The starting design is a 63-residue minibinder set against a thioesterase from Bacteroidota. All structures and effects on binding here come from computer prediction, not measurement.

Target: MKEFTSNITVQPEHIDYLQHVNNIQYVSWVQDIAIAHWEDAVTPTINKNYFWVLLEHHITYKKPGFLNDVIEVKTYIKENSGVTSKRIVEFYNKKTQTLLASSITTWCLFNQITKKPNRITPEIMNCFK

Starting design: SPKIISWDGLDTEEEFLEAIDNAIEEVENGLIEFDSEEEREAFERNLRDAQSPDGVEFRNLKR

Folding the sequences together gives this model.
Amino acid sequence: MKEFTSNITVQPEHIDYLQHVNNIQYVSWVQDIAIAHWEDAVTPTINKNYFWVLLEHHITYKKPGFLNDVIEVKTYIKENSGVTSKRIVEFYNKKTQTLLASSITTWCLFNQITKKPNRITPEIMNCFK
Amino acid sequence: SPKIISWDGLDTEEEFLEAIDNAIEEVENGLIEFDSEEEREAFERNLRDAQSPDGVEFRNLKR
């Protein structure tokens, strides 16, 4: 599966009272890069016909992030199974290549019109290859 | 714990809960194929947790 990467420069609004990147901020960034990867991979028509619901999020915090760090965020789809997709997201300090946090999320695909689970089709799977 | 993400198609808690209800109904009616019973059980548990006041935090991600 194709890897998608983006960079985030840590801003003051990302920092908690301990002067570290807020743990909740990583959760938000996981969702941001999943959306960005999907929108980059699929056509506007596919994007309008479906939506994803996050069912489960396991995140592990390894090392703190600090103000002005550049975080390299990498994501890829680990596996698709019927209506679900498991996604890996990893956060690295770009300068040191230290792993700061990692997550695995489980998503369910839904049809936009029926609001029901929809099988991840070969057409959709091919967008991420 | 179950978390909600909303693309362009889900803007409200009511729409989210409708989607979760639909998914539970399809699991109960045997309409979704799973690779194992463990996967089916985990999927159903996550859906029911998403409905439960104790297991769900609704977050409007499209603010």

The binder's first strand lays Ile5 and Trp7 on a patch formed by target Gln31, Ile35, Trp38, Trp52 and Trp107. Its first helix runs over target Phe51, Val53 and Phe110 to Lys115, Lys116 and Pro117. From its second helix, Phe43 rests on target Leu55, Val83, Thr84 and Cys108. Each design is compared with the best sequence so far, the parent sequence.

Binder Trp7 lies against target Ile35, Trp38, Trp52 and Trp107, and binder Leu10 against Phe51. Would W7Y/L10Y be a stronger or a weaker candidate for binding?

Prediction: weaker, it seems. The binder shifts, and neither tyrosine keeps a steady contact. Tyrosine may suit these greasy surfaces less well, but we cannot separate the two changes.

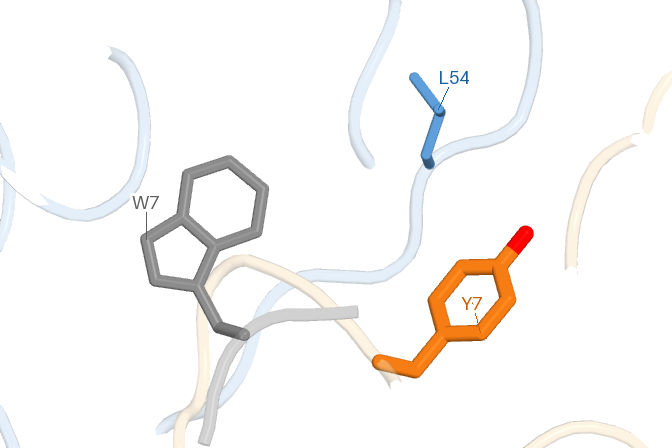
W7Y, with the old binder laid onto the new pose, showing the old side chain in gray, the new one in orange and target Leu54 in blue. Each close-up shows one of several predicted models, with close polar atoms joined by dashes; only those that persist from model to model count as bonds in the text.

Asn46, in the binder's second helix, touches and hydrogen-bonds to target Glu56. Does N46H reduce affinity?

Prediction: yes, sharply. Histidine keeps the bond and also reaches target Leu55 and Thr106, while the first helix loses contacts with target Phe51 and Lys115. The larger ring may be accommodated at a cost elsewhere.

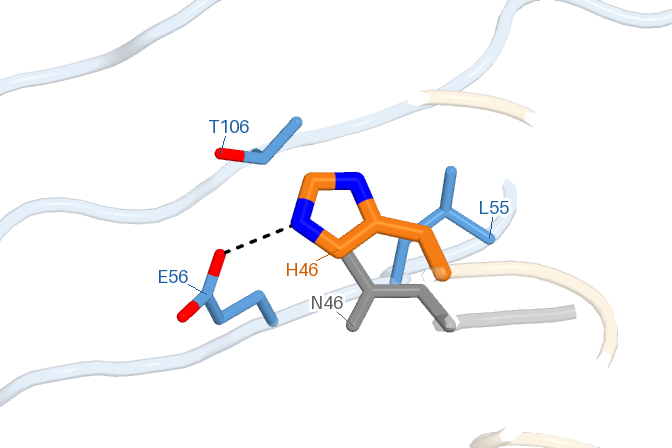
N46H with target Leu55, Glu56 and Thr106.

Next door, binder Leu47 only grazes target Leu55. Is L47N something we would regret ordering?

Prediction: probably, as binding gets much worse. The binder can no longer be placed with confidence. So slight a contact hardly explains this; perhaps the leucine supports the binder's own fold.

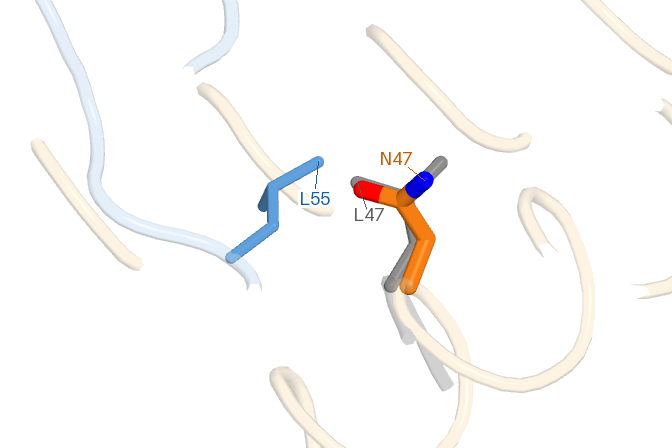
L47N laid onto the earlier design's pose, beside target Leu55.

Glu26, in the binder's first helix, leans on target Lys116. Does E26R tend to improve or spoil binding?

Prediction: it spoils it badly, leaving no reliable pose. Putting a positive charge beside a lysine, in place of a negative one, is a plausible cause.

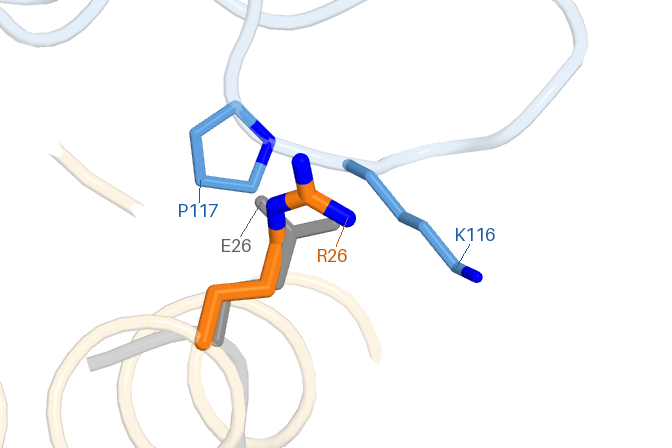
E26R with target Lys116 and Pro117.

A turn earlier, binder Asn22 touches target Lys115 and Lys116 and hydrogen-bonds to the Lys115 backbone. Would N22D hurt the binder's grip?

Prediction: yes, it would weaken it. Aspartate only brushes Lys116. A negative charge looks attractive near lysines, but aspartate lacks the amide hydrogens that asparagine probably donates to the backbone.

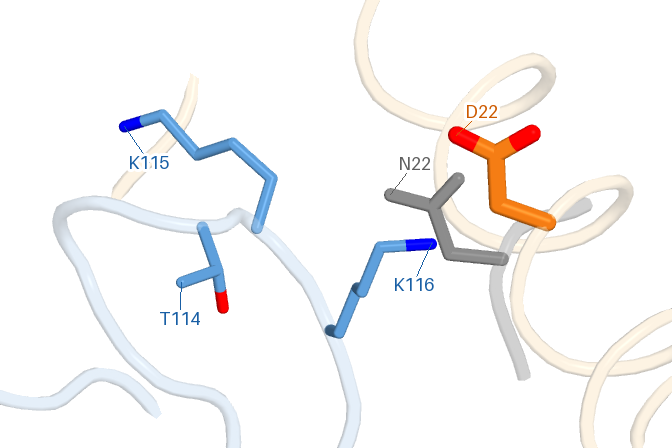
N22D with target Thr114, Lys115 and Lys116.

Binder Glu18, on the same helix, has no lasting contact with the target. What does E18K do to affinity?

Prediction: it lowers it. Lysine finds no partner either, the pose moves, and binder Asn22 stops resting on target Lys115. Repulsion from that lysine-rich loop may act without direct contact.

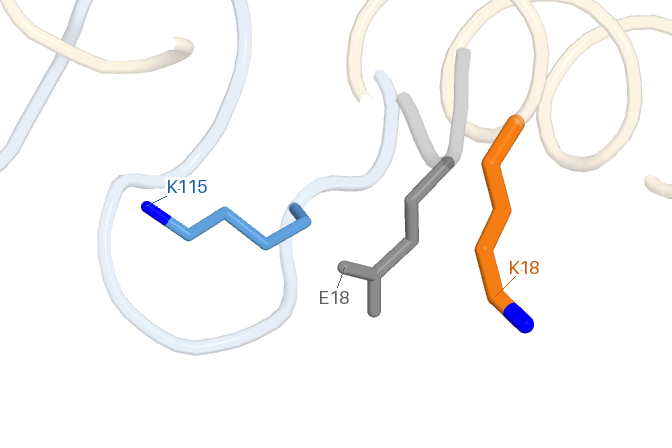
E18K near target Lys115.

Lys3, on the binder's first strand, just skims target Leu54. Would K3E make a stronger or a weaker candidate?

Prediction: neither; it seems equivalent. Glutamate makes no steady contact, and this peripheral position appears to tolerate either charge.

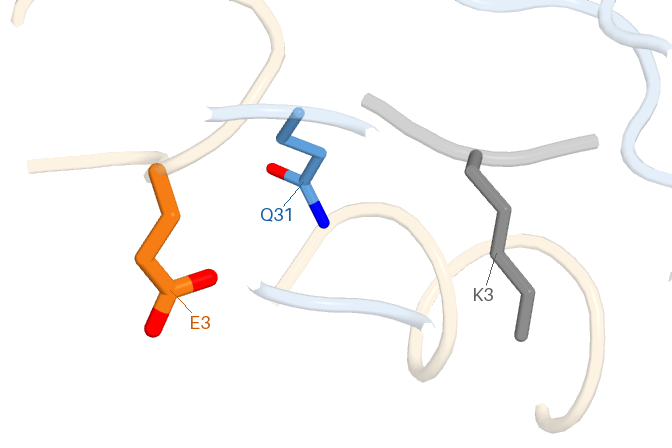
K3E, with the old binder laid onto the new pose, near target Gln31.

Further along that strand, binder Ile5 sits on target Gln31, Ile35 and Trp107. Does I5V reduce affinity?

Prediction: no, it raises it. Valine keeps only Gln31 of those partners, but its backbone now hydrogen-bonds to that of target Leu54. The shorter side chain may let the two strands pair. I5V enters the parent sequence.

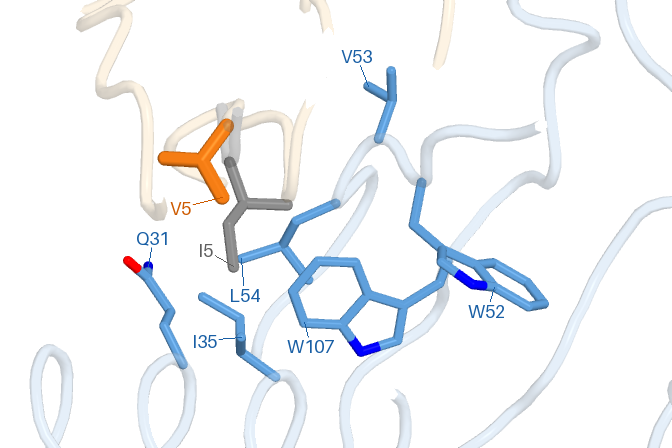
I5V with target Gln31, Ile35, Trp52, Val53, Leu54 and Trp107.

Binder Ala19 faces target Phe51 and Phe110, and Ile32, in a binder loop, touches target Val83 and Pro117. Would we regret ordering A19V/I32V?

Prediction: probably; binding gets far worse. Val19 keeps only Phe110 and Val32 only Pro117, the pose shifts, and binder Asn22 loses its bond to target Lys115. Crowding at 19, lost reach at 32, or both could be responsible.

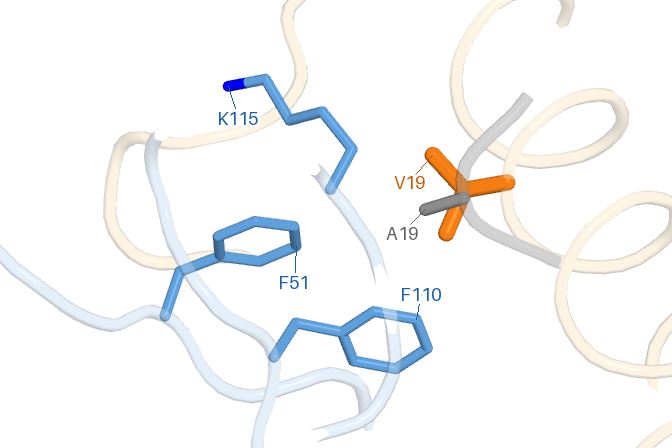
A19V with target Phe51, Phe110 and Lys115.

Return to binder Glu26, resting on target Lys116. Does E26V improve or spoil binding?

Prediction: it spoils it severely. Valine still touches Lys116, so contact alone is not enough. Both arginine and valine remove the negative charge, which suggests that it matters, though valine is also a poor helix former.

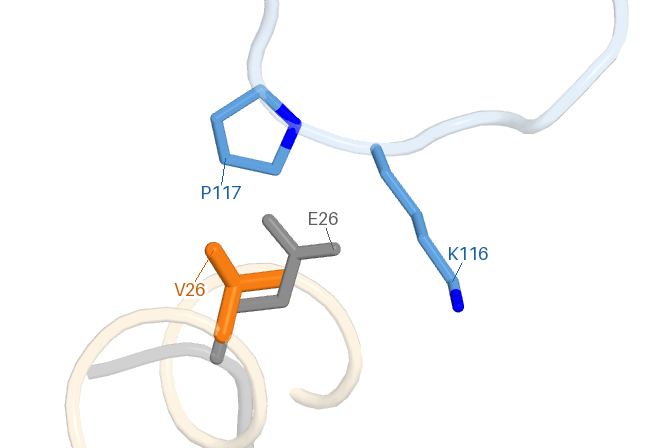
E26V with target Lys116 and Pro117.

Near the binder's C-terminus, loop residue Leu61 covers target Gln31 and Ile35 in the parent sequence. Would L61Q hurt the grip?

Prediction: yes, it would loosen it. Glutamine leaves that patch and merely grazes target Ile24. A polar amide is probably a poor cover for Ile35.

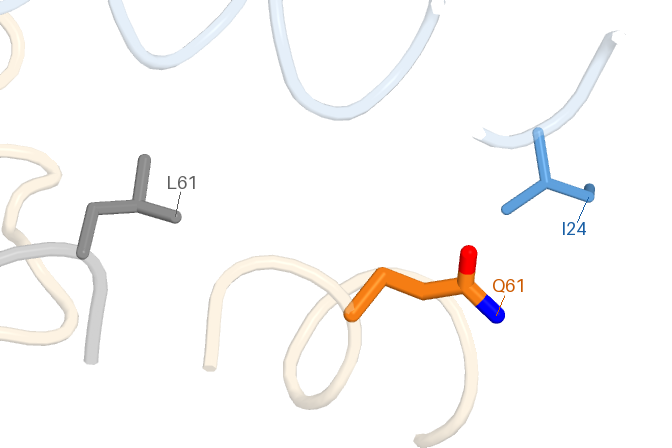
L61Q, with the old binder laid onto the new pose, near target Ile24.

Binder Val5 touches target Gln31 and pairs its backbone with Leu54. What does V5Q do to affinity?

Prediction: it lowers it. Glutamine only brushes target Gln31 and Ile35, the backbone bond goes, and binder Leu61 loses its hold too. Branched, nonpolar side chains favor strands and probably suit this position better.

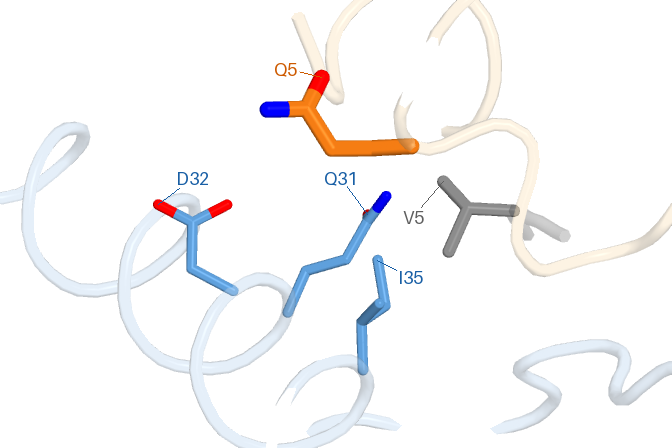
V5Q with target Gln31, Asp32 and Ile35.

Leu10, in the loop after the binder's first strand, now touches target Phe51 and Lys115. Would L10Y on its own be a stronger or a weaker candidate?

Prediction: much weaker, it seems. Tyrosine keeps only Phe51, the binder shifts, and the backbone of binder Gly9 loses its bond to target Gln112. The ring may be too bulky here, which could also account for some of the earlier W7Y/L10Y result.

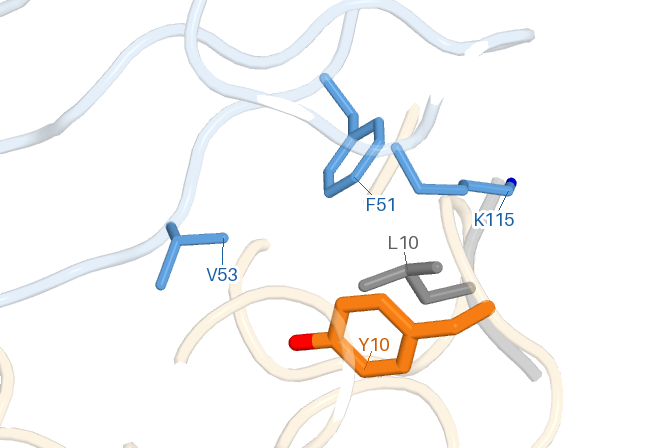
L10Y with target Phe51, Val53 and Lys115.

Asp8, on the binder's first strand, makes only glancing contact with target Asn47 and Phe51. Does D8Y reduce affinity?

Prediction: no, it raises it. Tyrosine settles against target Ile35, Trp38, Glu39 and Trp52, hydrogen-bonds to target Glu39 and Asn47, and pairs its backbone with Trp52. Binder Arg63 also engages target Asn47 and Tyr50. Tyrosine plausibly fits because its ring covers the greasy surface, much of it held by Trp7 at the start, while its hydroxyl meets the polar rim. D8Y joins the parent sequence.

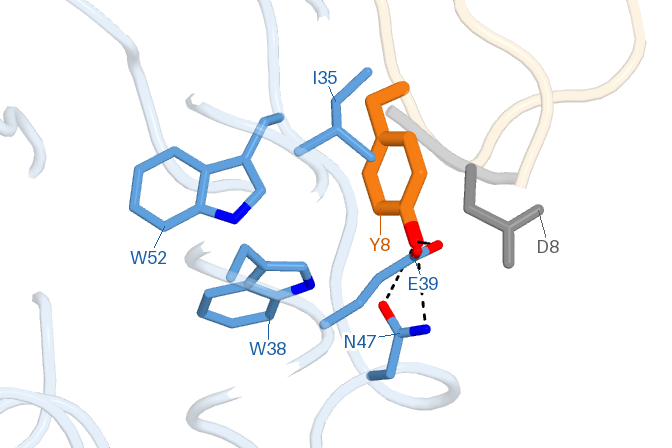
D8Y with target Ile35, Trp38, Glu39, Asn47 and Trp52.

Ala23, in the binder's first helix, nestles against target Phe110 and Pro117. Is A23N a change we would regret ordering?

Prediction: probably, since binding is far worse. Asparagine leaves both and bonds to the target Lys115 backbone, while binder Asn22 loses that bond and Ala19 loses its contacts. A larger, polar side chain likely pries the helix off this nonpolar surface.

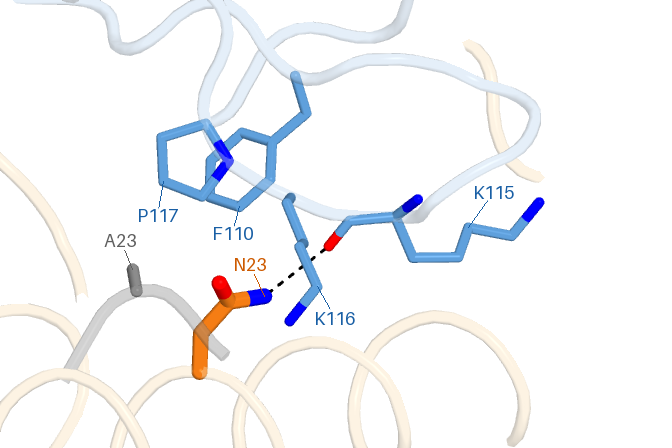
A23N with target Phe110, Lys115, Lys116 and Pro117.

Binder Val5 now only skims target Leu54. It is Ser6 that touches Leu54 and pairs with its backbone, while also hydrogen-bonding to target Gln31. Does V5I/S6A improve or spoil binding?

Prediction: it tends to improve it. Ile5 grazes target Leu54 and Leu55. Ala6 keeps its hold on Leu54, and binder Arg59 takes over bonding to Gln31. Removing the hydroxyl may free Gln31 for the arginine, though neither change is tested alone. Both pass into the parent sequence, restoring the original Ile5.

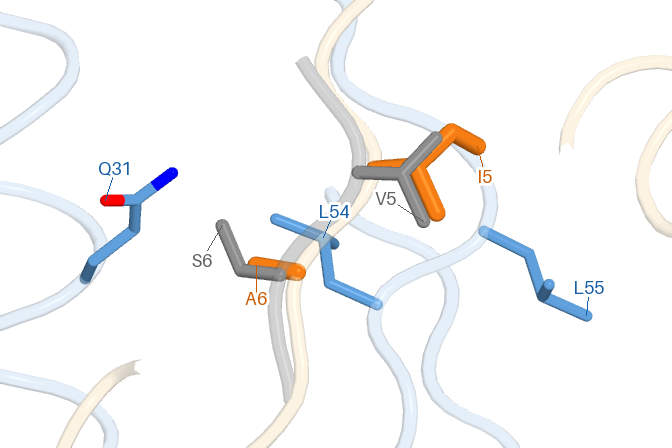
S6A and V5I with target Gln31, Leu54 and Leu55.

Binder Leu61 now spans target Gln31, Ile35 and Trp107. Would L61E hurt the grip?

Prediction: yes, it would weaken it. Glutamate makes no lasting contact, and binder Arg59 loses its bonds to target Ser28 and Gln31, although binder Phe58 picks up target Ile24, Val27 and Ser28. As with glutamine, a polar side chain seems unsuited to this patch.

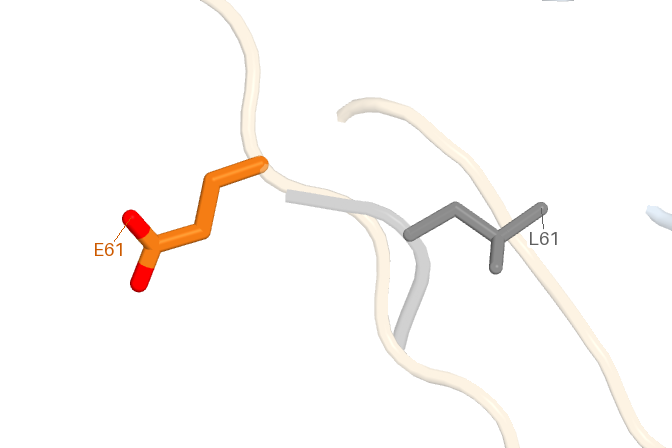
L61E, with the old binder laid onto the new pose and no target residue close enough to draw.

Binder Ala6 sits on target Leu54 and pairs with its backbone, while Arg59, on the binder's second strand, touches target Gln31 and hydrogen-bonds to it and to Ser28. What does A6V/R59I do to affinity?

Prediction: it lowers it greatly. Val6 keeps Leu54 and adds Gln31, but Ile59 holds nothing steadily, and binder Leu61 slips off target Trp107. The lost arginine bonds, crowding by valine, or both may be the cause.

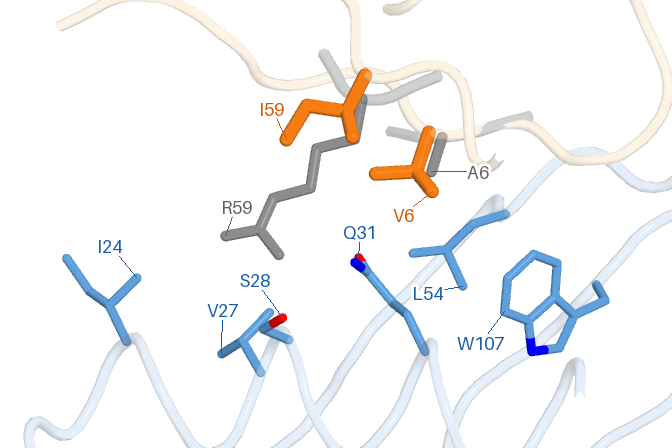
A6V and R59I with target Ile24, Val27, Ser28, Gln31, Leu54 and Trp107.

Consider binder Leu61 again, on target Gln31, Ile35 and Trp107. Would L61I be a stronger or a weaker candidate?

Prediction: neither; it seems equivalent. Isoleucine keeps Gln31 and Trp107, though not Ile35. Set beside glutamine and glutamate, this suggests that nonpolar character matters more here than exact shape. The parent sequence keeps leucine.

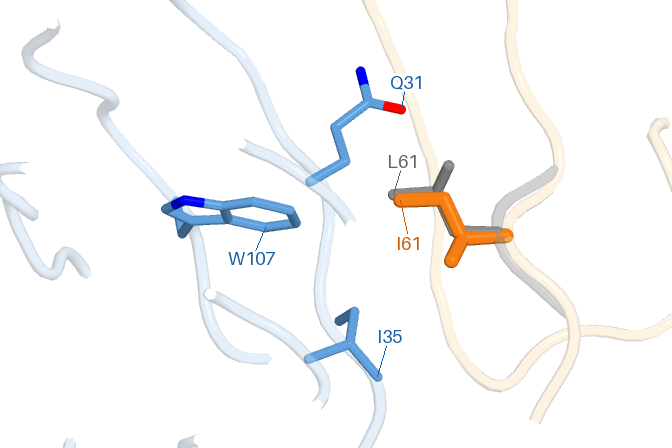
L61I with target Gln31, Ile35 and Trp107.

The best design overall is the V5I/S6A design, which differs from the start only by S6A/D8Y. It is predicted to bind far better than the starting design, with a confidently modelled interface.

Final design: SPKIIAWYGLDTEEEFLEAIDNAIEEVENGLIEFDSEEEREAFERNLRDAQSPDGVEFRNLKR

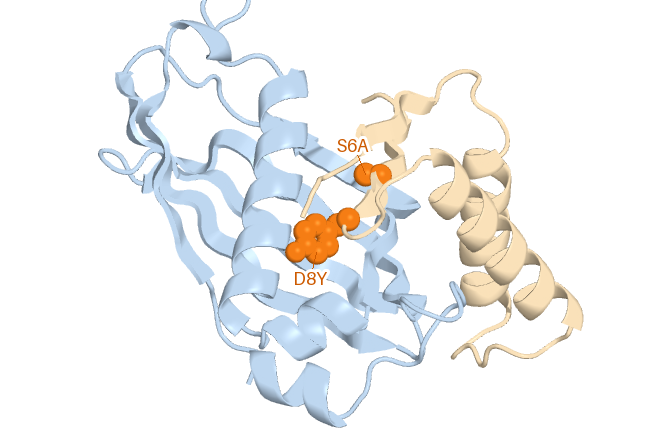
The whole final complex, with the target in pale blue, the binder in pale orange and the side chains that differ from the start as orange spheres.

What, then, does this target want? The predictions favor a binder strand that pairs with the backbone of target Trp52 and Leu54. It carries a branched nonpolar residue at 5, a small one at 6, and tyrosine at 8 to cover target Ile35 and Trp38 while bonding to target Glu39 and Asn47. Beside it, they favor leucine or isoleucine at binder position 61 over target Trp107 and, less certainly, arginine at 59 for target Ser28 and Gln31.

Around target Phe51, Phe110 and Pro117, they favor binder Leu10 and alanine at 23, with Ala19 and Ile32 best left alone. Facing target Lys115 and Lys116, they favor asparagine at 22 and glutamates at 18 and 26. On the second helix, binder Asn46 and Leu47 are worth keeping, and Phe43 holds the surface around target Leu55 but is never varied.

The predictions argue against extra bulk at binder positions 10, 23 and 46, polar side chains at 5, 47 and 61, and positive charge facing the target's lysines. A new contact seems to be worth little when it displaces those already in place.